The target is an iron-containing alcohol dehydrogenase from Moraxella atlantae, and the sequence used here may represent just one domain. The binding site spans a strand, the helices beside it and short connecting loops.

Target sequence: MSVIKSITSPMKFLIQANLLSQLGEYLKPYGKAGLLVCDPFILQKVQQDTEATFKEHNIQAVFSKFSGETTDDEINRLRAIMDDNNAEFVVGLGGGKTLDTAKAVAYYQKVPVIIIRCRKTTDFRRWI

The binder is a nanobody of 118 residues with the starting sequence: QVQLVESGGGLVQPGGSLRLSCVASGFTYSSYAANWFRQAPGKEREFVAGVYLSDGSTYYADSVKGRFTVSRDDAKNTVYLQMNSLKPEDTGVYYCKRYDGSTYEQLWGQGTQVTVSS

Backbone model:
């Protein structure tokens, strides 16, 4: 049965609260390997900001850019990535379509999903 | 462009040993893990063993635990799979797989054949 964890915040708040830099601690109970589905324009920054905490907690994080639409093909692509990497959980980072896709992938893979909502605001661009 | 090249496969008798190598060419700064998979004819590809590049810890499928060992040489950007006490059911094409964090791509080698037979 899938477990859903949800964190909703603007990306600026996530960085100010050091959430991204501590994400490894929050994810550790869910497994050693996870798929992170991200909006394309935040993926590089999220990867950079989480690198140390994932290393510290021995989490294999595989990042994938969300294609922009929640389609069967996209869900199946992401499921294959999970299978190929022994991923034990899914993290969705971004807007609603990204999060819906992450939820669907986790549902079919029978793994937990962690939802980190990043609202579309002009503040996204400023602090990154 | 990053490419993965496996080598070291061959024909070996039951109980024998082989060491596979997976050399990554090109540049990748964010690869987190390297995994070995295998595929026997008519069967689905299956996970064999892997290593987390962040801390070097290793993990194994139950069917190979105790017989196979993963190791790495970071200076050569190479991951090894030492296969001991080989059995006929270990026969298959062995694939190296890595995630390239700089391009976010899943990278697969072309595979190396391992045949365990009298």
């Amino acid at each position: 049965m899938s477990v859903i964890k949800s964190i909703t915040s603007p990306m600026k708040f996530l960085i100010q609260a050091n959430l991204l830099s501590q994400l490894g601690e929050y994810l550790k109970p869910y497994g050693k390997a996870g798929l992170l589905v991200c909006d394309p324009f935040i993926l590089q920054k999220v990867q950079q900001d989480t690198e140390a905490t994932f290393k510290e907690h021995n989490i294999q994080a595989v990042f994938s850019k969300f294609s922009g639409e929640t389609t069967d093909d996209e869900i199946n692509r992401l499921r294959a990535i999970m299978d190929d990497n022994n991923a034990e959980f899914v993290v969705g980072l971004g807007g609603g379509k990204t999060l819906d896709t992450a939820k669907a992938v986790a549902y079919y893979q029978k793994v937990p999903v962690i939802i980190i909502r990043c609202r579309k605001t002009t503040d996204f661009r400023r602090w990154i | 462009q990053v490419q993965l090249v496996e080598s070291g496969g061959g024909l070996v008798q039951p109980g024998g040993s082989l060491r596979l190598s997976c050399v990554a060419s090109g540049f990748t700064y964010s690869s987190y893990a390297a995994n070995w998979f295998r595929q026997a004819p008519g069967k689905e590809r299956e996970f064999v063993a892997g290593v987390y590049l962040s801390d070097g810890s290793t993990y194994y499928a139950d069917s190979v635990k105790g017989r196979f060992t993963v190791s790495r040489d970071d200076a050569k950007n190479t991951v090894y799979l030492q296969m001991n006490s080989l059995k006929p059911e270990d026969t298959g094409v062995y694939y190296c797989k890595r995630y390239d964090g700089s391009t976010y791509e899943q990278l697969w080698g072309q595979g190396t054949q391992v045949t365990v037979s009298s």

Residues are numbered sequentially along each chain, without an antibody numbering scheme. All structures and binding outcomes are computed predictions, with nothing measured. Each round mutates the current lead, initially the starting nanobody, and is judged against it.

## Round 1: S31R

Binder S31, in CDR1, has no steady contact with the target. S31R is predicted to be highly unfavorable for binding. The variant cannot be placed on the target with confidence, so no contacts explain the result. The starting design remains the lead.

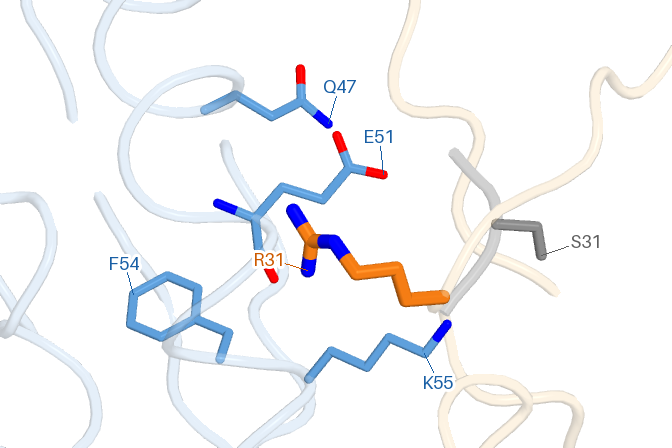
S31R is overlaid on the earlier pose near target Q47, E51, F54 and K55, with the old side chain gray, the new one orange and target residues blue. The close-ups each come from a single predicted structure, whose polar contacts are dashed; the description keeps to bonds found in a majority of the models.

## Round 2: A33Q

Binder A33, also in CDR1, only grazes target Q60. The likely effect of A33Q is that binding gets much stronger, and the variant becomes the current lead.

The glutamine merely brushes target Q60 and A61, but the nanobody shifts. Binder Y32 now packs against target Q47, E51 and F63, while binder F37 leaves target D84 and binder Y52 leaves target K32 and Q60. The benefit is probably indirect, with the longer side chain favoring a pose that seats the neighboring tyrosine better.

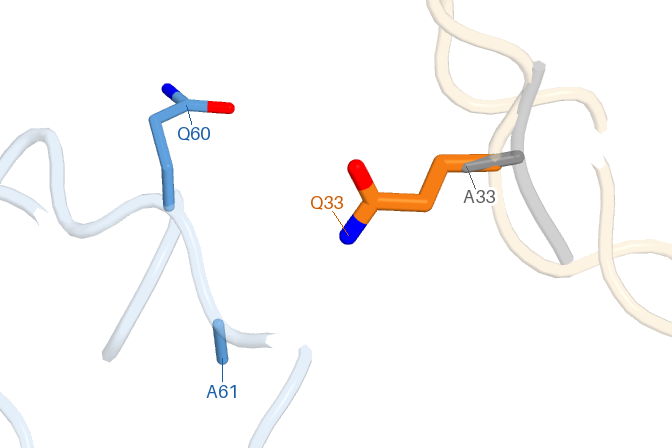
A33Q is shown with target Q60 and A61, the old binder superimposed on the new pose.

## Round 3: S31R

In the new lead, binder S31 still lacks a steady partner. In this binder, S31R is predicted to reduce binding sharply, and it is discarded.

The arginine packs against target K55 and forms a backbone hydrogen bond to target Q60. In the shifted pose, binder Y104 gains target K65, but binder Y32 loses target Q47, E51 and F63. The added contacts apparently cannot repay those they displace.

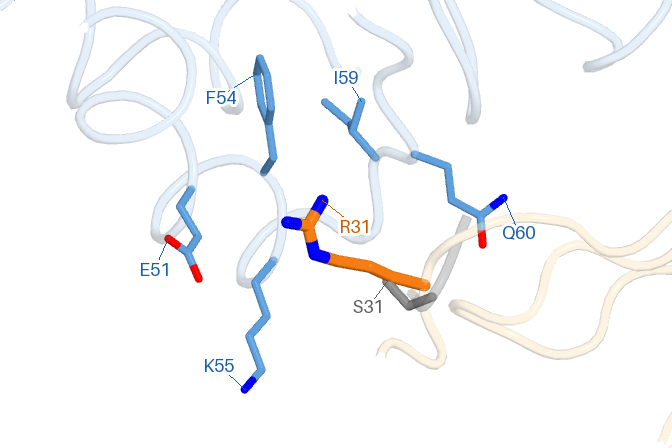
S31R is shown with target E51, F54, K55, I59 and Q60, the old binder superimposed on the new pose.

## Round 4: Y99W

Binder Y99, in CDR3, packs against target F63 and hydrogen-bonds to the backbone of target A61 and F63. Y99W is computed to be very unfavorable for binding and is rejected. No reliable pose emerges. Tryptophan is also aromatic, but its larger ring system may not fit against the strand.

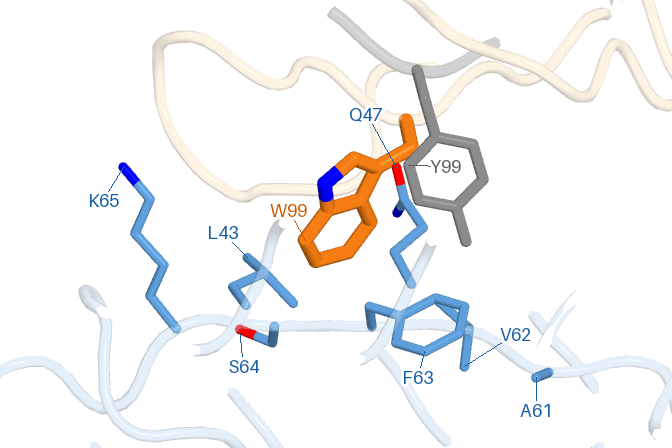
Y99W is overlaid on the earlier pose near target L43, Q47 and A61 through K65.

## Round 5: Y99H

Histidine next replaces binder Y99, with its packing on target F63 and hydrogen bonds to the strand. The likely effect of Y99H is that binding gets much weaker, so the lead is unchanged. The pose is again uncertain. Histidine can form hydrogen bonds, but may lack the reach and nonpolar surface of tyrosine.

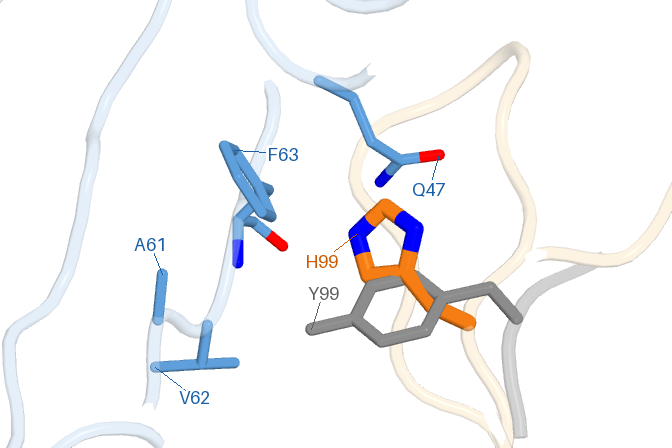
Y99H is overlaid on the earlier pose near target Q47, A61, V62 and F63.

## Round 6: N35W

Binder N35, in CDR1, lightly touches target Q60. In this binder, N35W greatly reduces predicted binding and is dropped. The model finds no convincing placement. A light contact need not mean spare room, and tryptophan may crowd the interface or the nanobody's own loops.

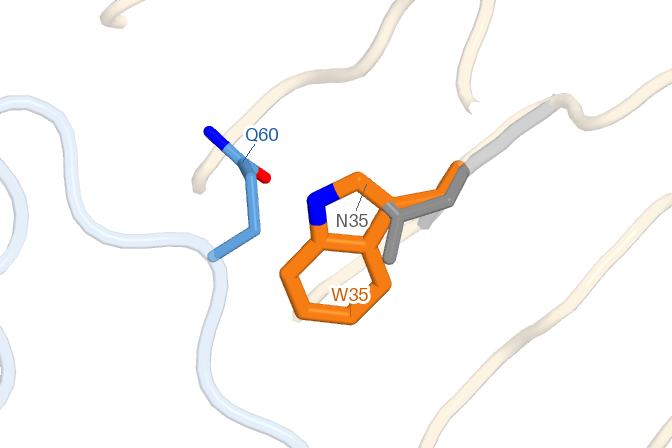
N35W is overlaid on the earlier pose near target Q60.

## Round 7: Y99P

Proline is tried at binder Y99, which lies against target F63 and bonds to the strand's backbone. Y99P is expected to be strongly unfavorable for binding, and the tyrosine stays. The complex has no dependable pose. Proline lacks an aromatic ring and a hydrogen-bond donor, and it may also distort CDR3.

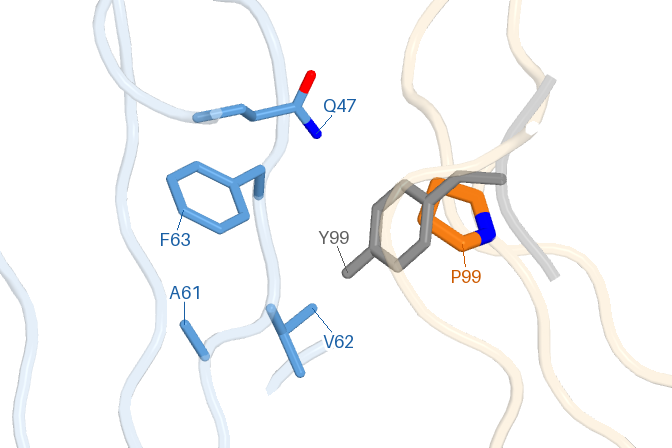
Y99P is shown with target Q47, A61, V62 and F63.

## Round 8: Y59F

Binder Y59, in CDR2, packs against target Q60. The likely effect of Y59F is that binding gets stronger, and it joins A33Q in the current lead.

The phenylalanine has no steady target contact, so the contacts do not account for the gain. The mutation removes only a hydroxyl group, which may have been awkward to accommodate at the edge of the interface.

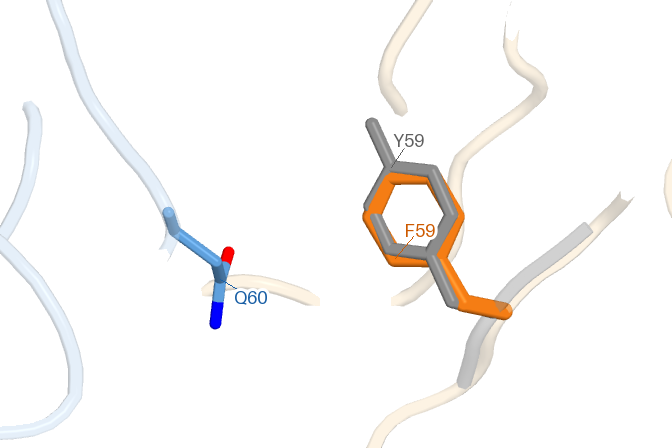
Y59F is shown with target Q60.

## Round 9: S57N

Binder S57, in CDR2, hydrogen-bonds to target K55. In this binder, S57N is modeled to reduce binding substantially and is not kept. The asparagine makes no lasting contact. Although both residues are polar, the short serine probably positions an oxygen for the lysine in a way the longer amide cannot.

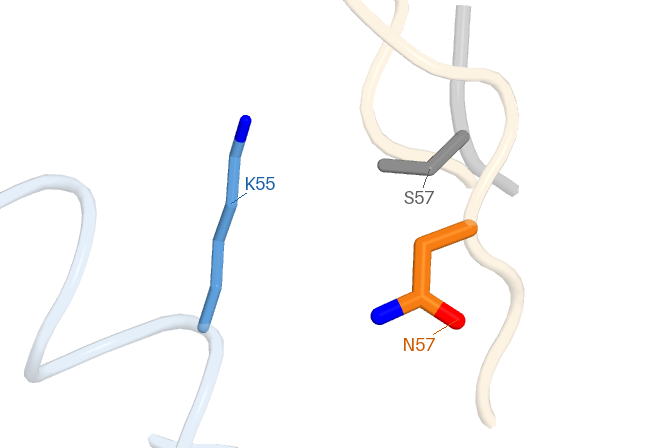
S57N is shown with target K55.

## Round 10: S31R

In the current lead, binder S31 just brushes target Q47. S31R is predicted to be unfavorable for binding, and the serine stays. The arginine finds no steady partner, while binder E105 gains packing on target S64. These contacts do not explain the decline, but a predicted loss in all three backgrounds suggests that this long, charged side chain is poorly accommodated.

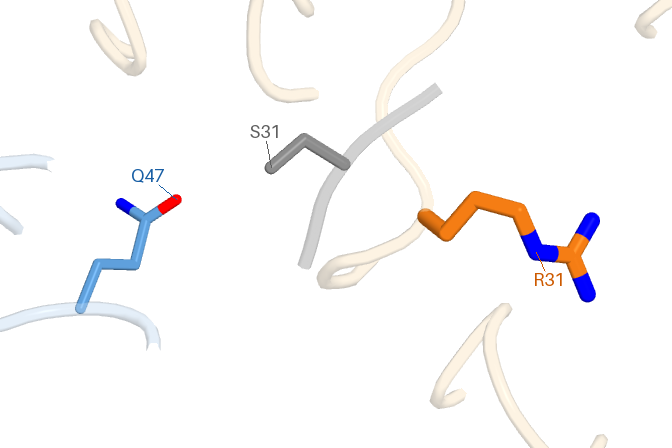
S31R is shown with target Q47.

## Round 11: E105L

Binder E105, in CDR3, packs against target K65 and hydrogen-bonds to its backbone. The likely effect of E105L is that binding gets far weaker, so it is set aside. No trustworthy pose is found. Leucine offers packing surface but no charge or polar group, which plausibly makes it a poor neighbor for the lysine.

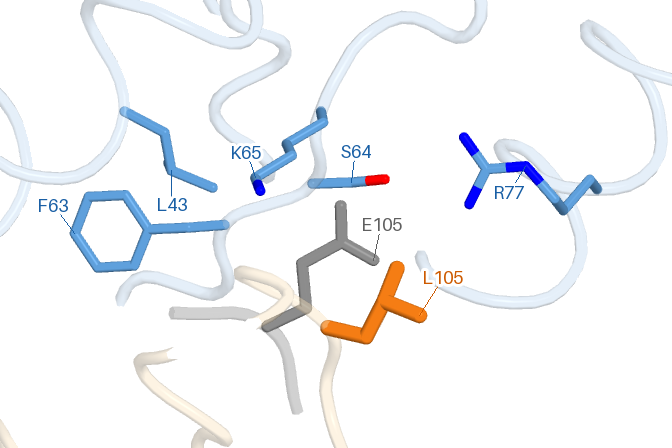
E105L is overlaid on the earlier pose near target L43, F63, S64, K65 and R77.

## Round 12: G101S

Binder G101, in CDR3, makes no steady target contact in the current lead. In this binder, G101S does not appreciably alter predicted binding, and the lead keeps its glycine.

The serine likewise has no steady partner. Elsewhere, binder Y32 and Y99 gain hydrogen bonds to the backbone of target A61 and F63, respectively, and binder Y104 packs on target Q47. The loop seems to tolerate a small side chain, but the extra contacts bring no clear advantage.

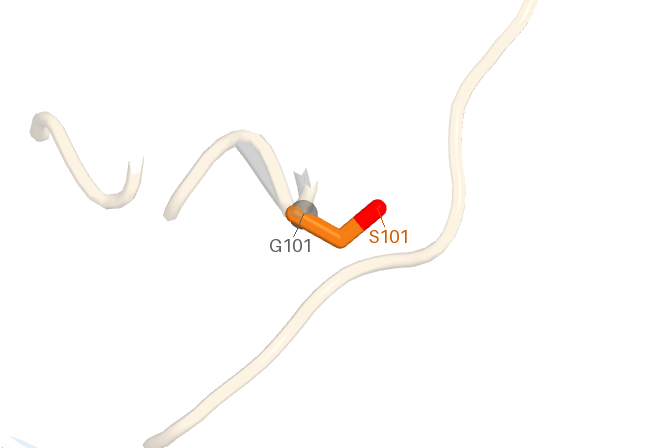
G101S is shown with no target residue close enough to draw.

## Round 13: Y32L

Binder Y32 packs against target Q47, E51 and F63. Y32L is computed to be highly unfavorable for binding and is rejected.

Leucine still touches target Q47 and F63 but loses E51, which now lies near the like-charged binder D55. In CDR3, Y99 gains a hydrogen bond to the target F63 backbone and Y104 packs on target K65. However, Y104 loses its backbone hydrogen bond to target Q47, and binder E105 and Q106 lose packing on target K65 and V62, respectively. The broad tyrosine ring probably steadies the whole arrangement by bridging helix and strand.

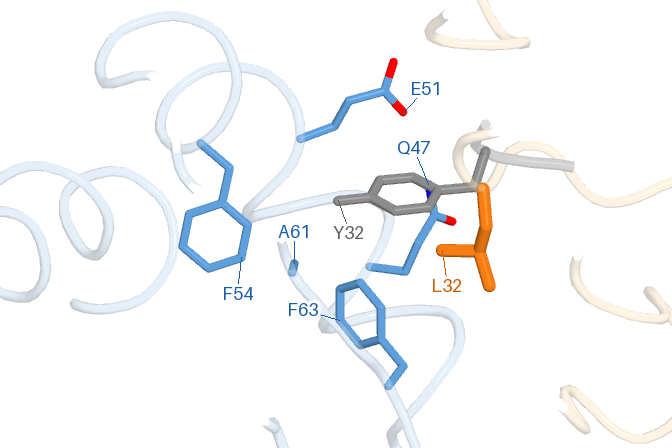
Y32L is shown with target Q47, E51, F54, A61 and F63.

## Round 14: Y99I

In the current lead, binder Y99 packs on target F63 and hydrogen-bonds to the backbone of target A61. The likely effect of Y99I is that binding gets weaker, and the lead stands.

Isoleucine makes no steady contact. Binder Y32 also loses target E51 and F63, and binder S54 loses its hydrogen bond to target E51. Partial compensation may come from a new salt bridge between binder D62 and target K32, and from binder Y104 packing and hydrogen-bonding with target Q47. Hydrophobicity alone appears insufficient at position 99.

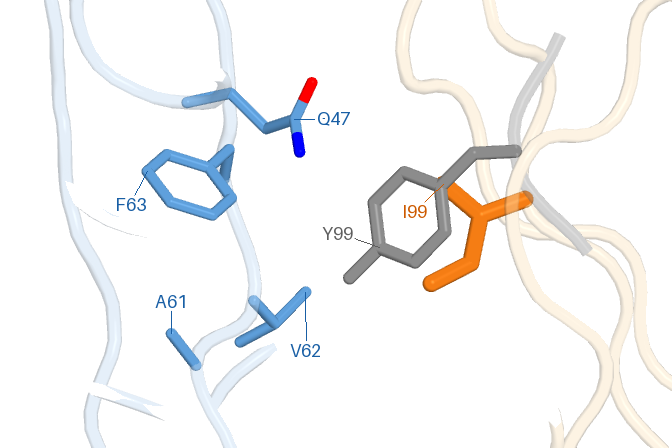
Y99I is shown with target Q47, A61, V62 and F63.

## Round 15: K97M

Binder K97, at the base of CDR3, hydrogen-bonds to target N85. In this binder, K97M is expected to reduce binding severely and is discarded. The variant has no well-defined pose. Methionine is similar in length to lysine but lacks its charged amino group, suggesting that the polar tip is what matters.

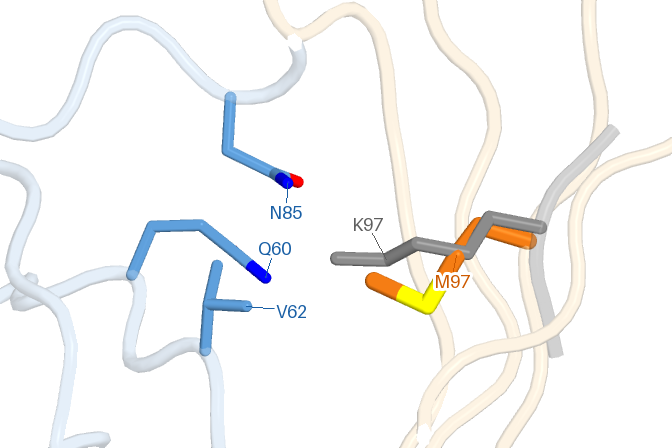
K97M is shown with target Q60, V62 and N85.

## Round 16: Y32I

Isoleucine is tried at binder Y32, which rests on target Q47, E51 and F63. Y32I is predicted to be very unfavorable for binding, so the tyrosine remains.

The pose shifts, leaving the isoleucine grazing target Q109 and K110. Binder F37 loses target N85, Y104 loses its backbone hydrogen bond to target Q47, and E105 loses its packing on target K65. As with leucine, a branched aliphatic side chain seems unable to replace the ring.

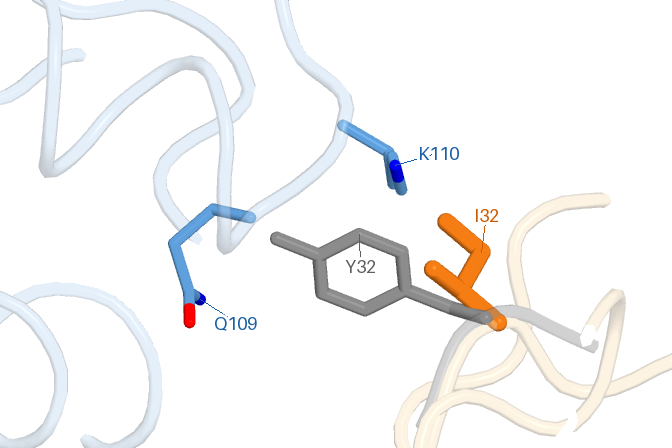
Y32I is shown with target Q109 and K110, the old binder superimposed on the new pose.

## Round 17: Y104S

Binder Y104, in CDR3, packs on target L43 and Q44, hydrogen-bonds to Q44 and makes a backbone hydrogen bond to Q47. The likely effect of Y104S is that binding gets much weaker, and it is not adopted.

Serine still touches target L43 and hydrogen-bonds to Q44, but the packing on Q44 and the bond to Q47 disappear. The ring's bulk probably helps hold the loop against the helix.

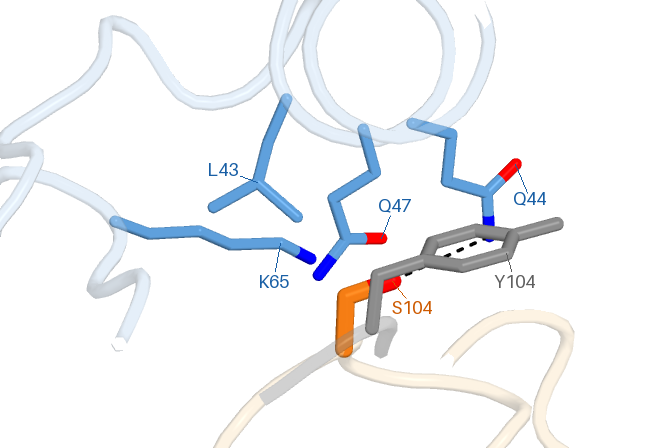
Y104S is shown with target L43, Q44, Q47 and K65.

## Round 18: Y99H

Histidine returns at binder Y99, which in this lead contacts target F63 and the A61 backbone. In this binder, Y99H again greatly reduces predicted binding, leaving the lead unchanged.

The histidine only skims target Q47 in a shifted pose, and binder T103 and Y104 lose their backbone hydrogen bonds to target K65 and Q47, respectively. Tyrosine's particular fit at position 99 seems to support the rest of CDR3.

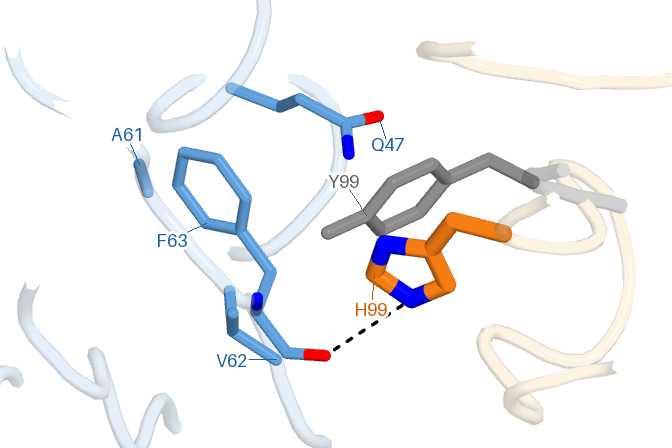
Y99H is shown with target Q47, A61, V62 and F63.

## The resulting design

The best design carries A33Q and Y59F. It has a confidently modeled interface and is predicted to bind far better than the starting nanobody.

Final sequence: QVQLVESGGGLVQPGGSLRLSCVASGFTYSSYQANWFRQAPGKEREFVAGVYLSDGSTFYADSVKGRFTVSRDDAKNTVYLQMNSLKPEDTGVYYCKRYDGSTYEQLWGQGTQVTVSS

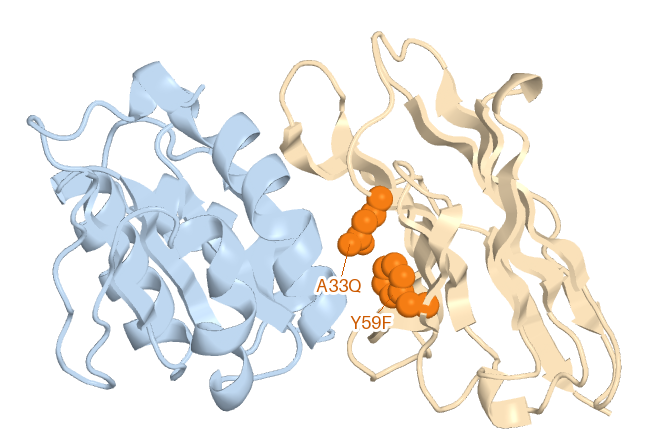
The whole final complex shows the target in pale blue and the binder in pale orange, with side chains that differ from the start as orange spheres.

## What this target wants

The predictions favor aromatic packing across the target's strand and adjacent helix. Binder Y32 spans target Q47, E51 and F63, Y99 meets target F63 and the A61 backbone, and Y104 lies against target L43 and Q44. Tyrosine outperforms every replacement tried at these positions.

Around them, the predictions favor well-placed polar groups: serine at binder position 57 for target K55, lysine at 97 for target N85 and glutamate at 105 beside target K65. Other modeled contacts, including a salt bridge from binder D55 to target K55 and framework packing on target Q60, D84 and N85, are not tested directly. Glutamine at binder position 33 and phenylalanine at 59 are preferred despite scarcely touching the target, probably for indirect reasons.

The models argue against arginine at binder position 31, tryptophan at 35, a longer amide at 57 and nonpolar replacements at 97 or 105. Above all, they favor keeping the three tyrosines seated, since contacts gained elsewhere do not make up for disturbing them.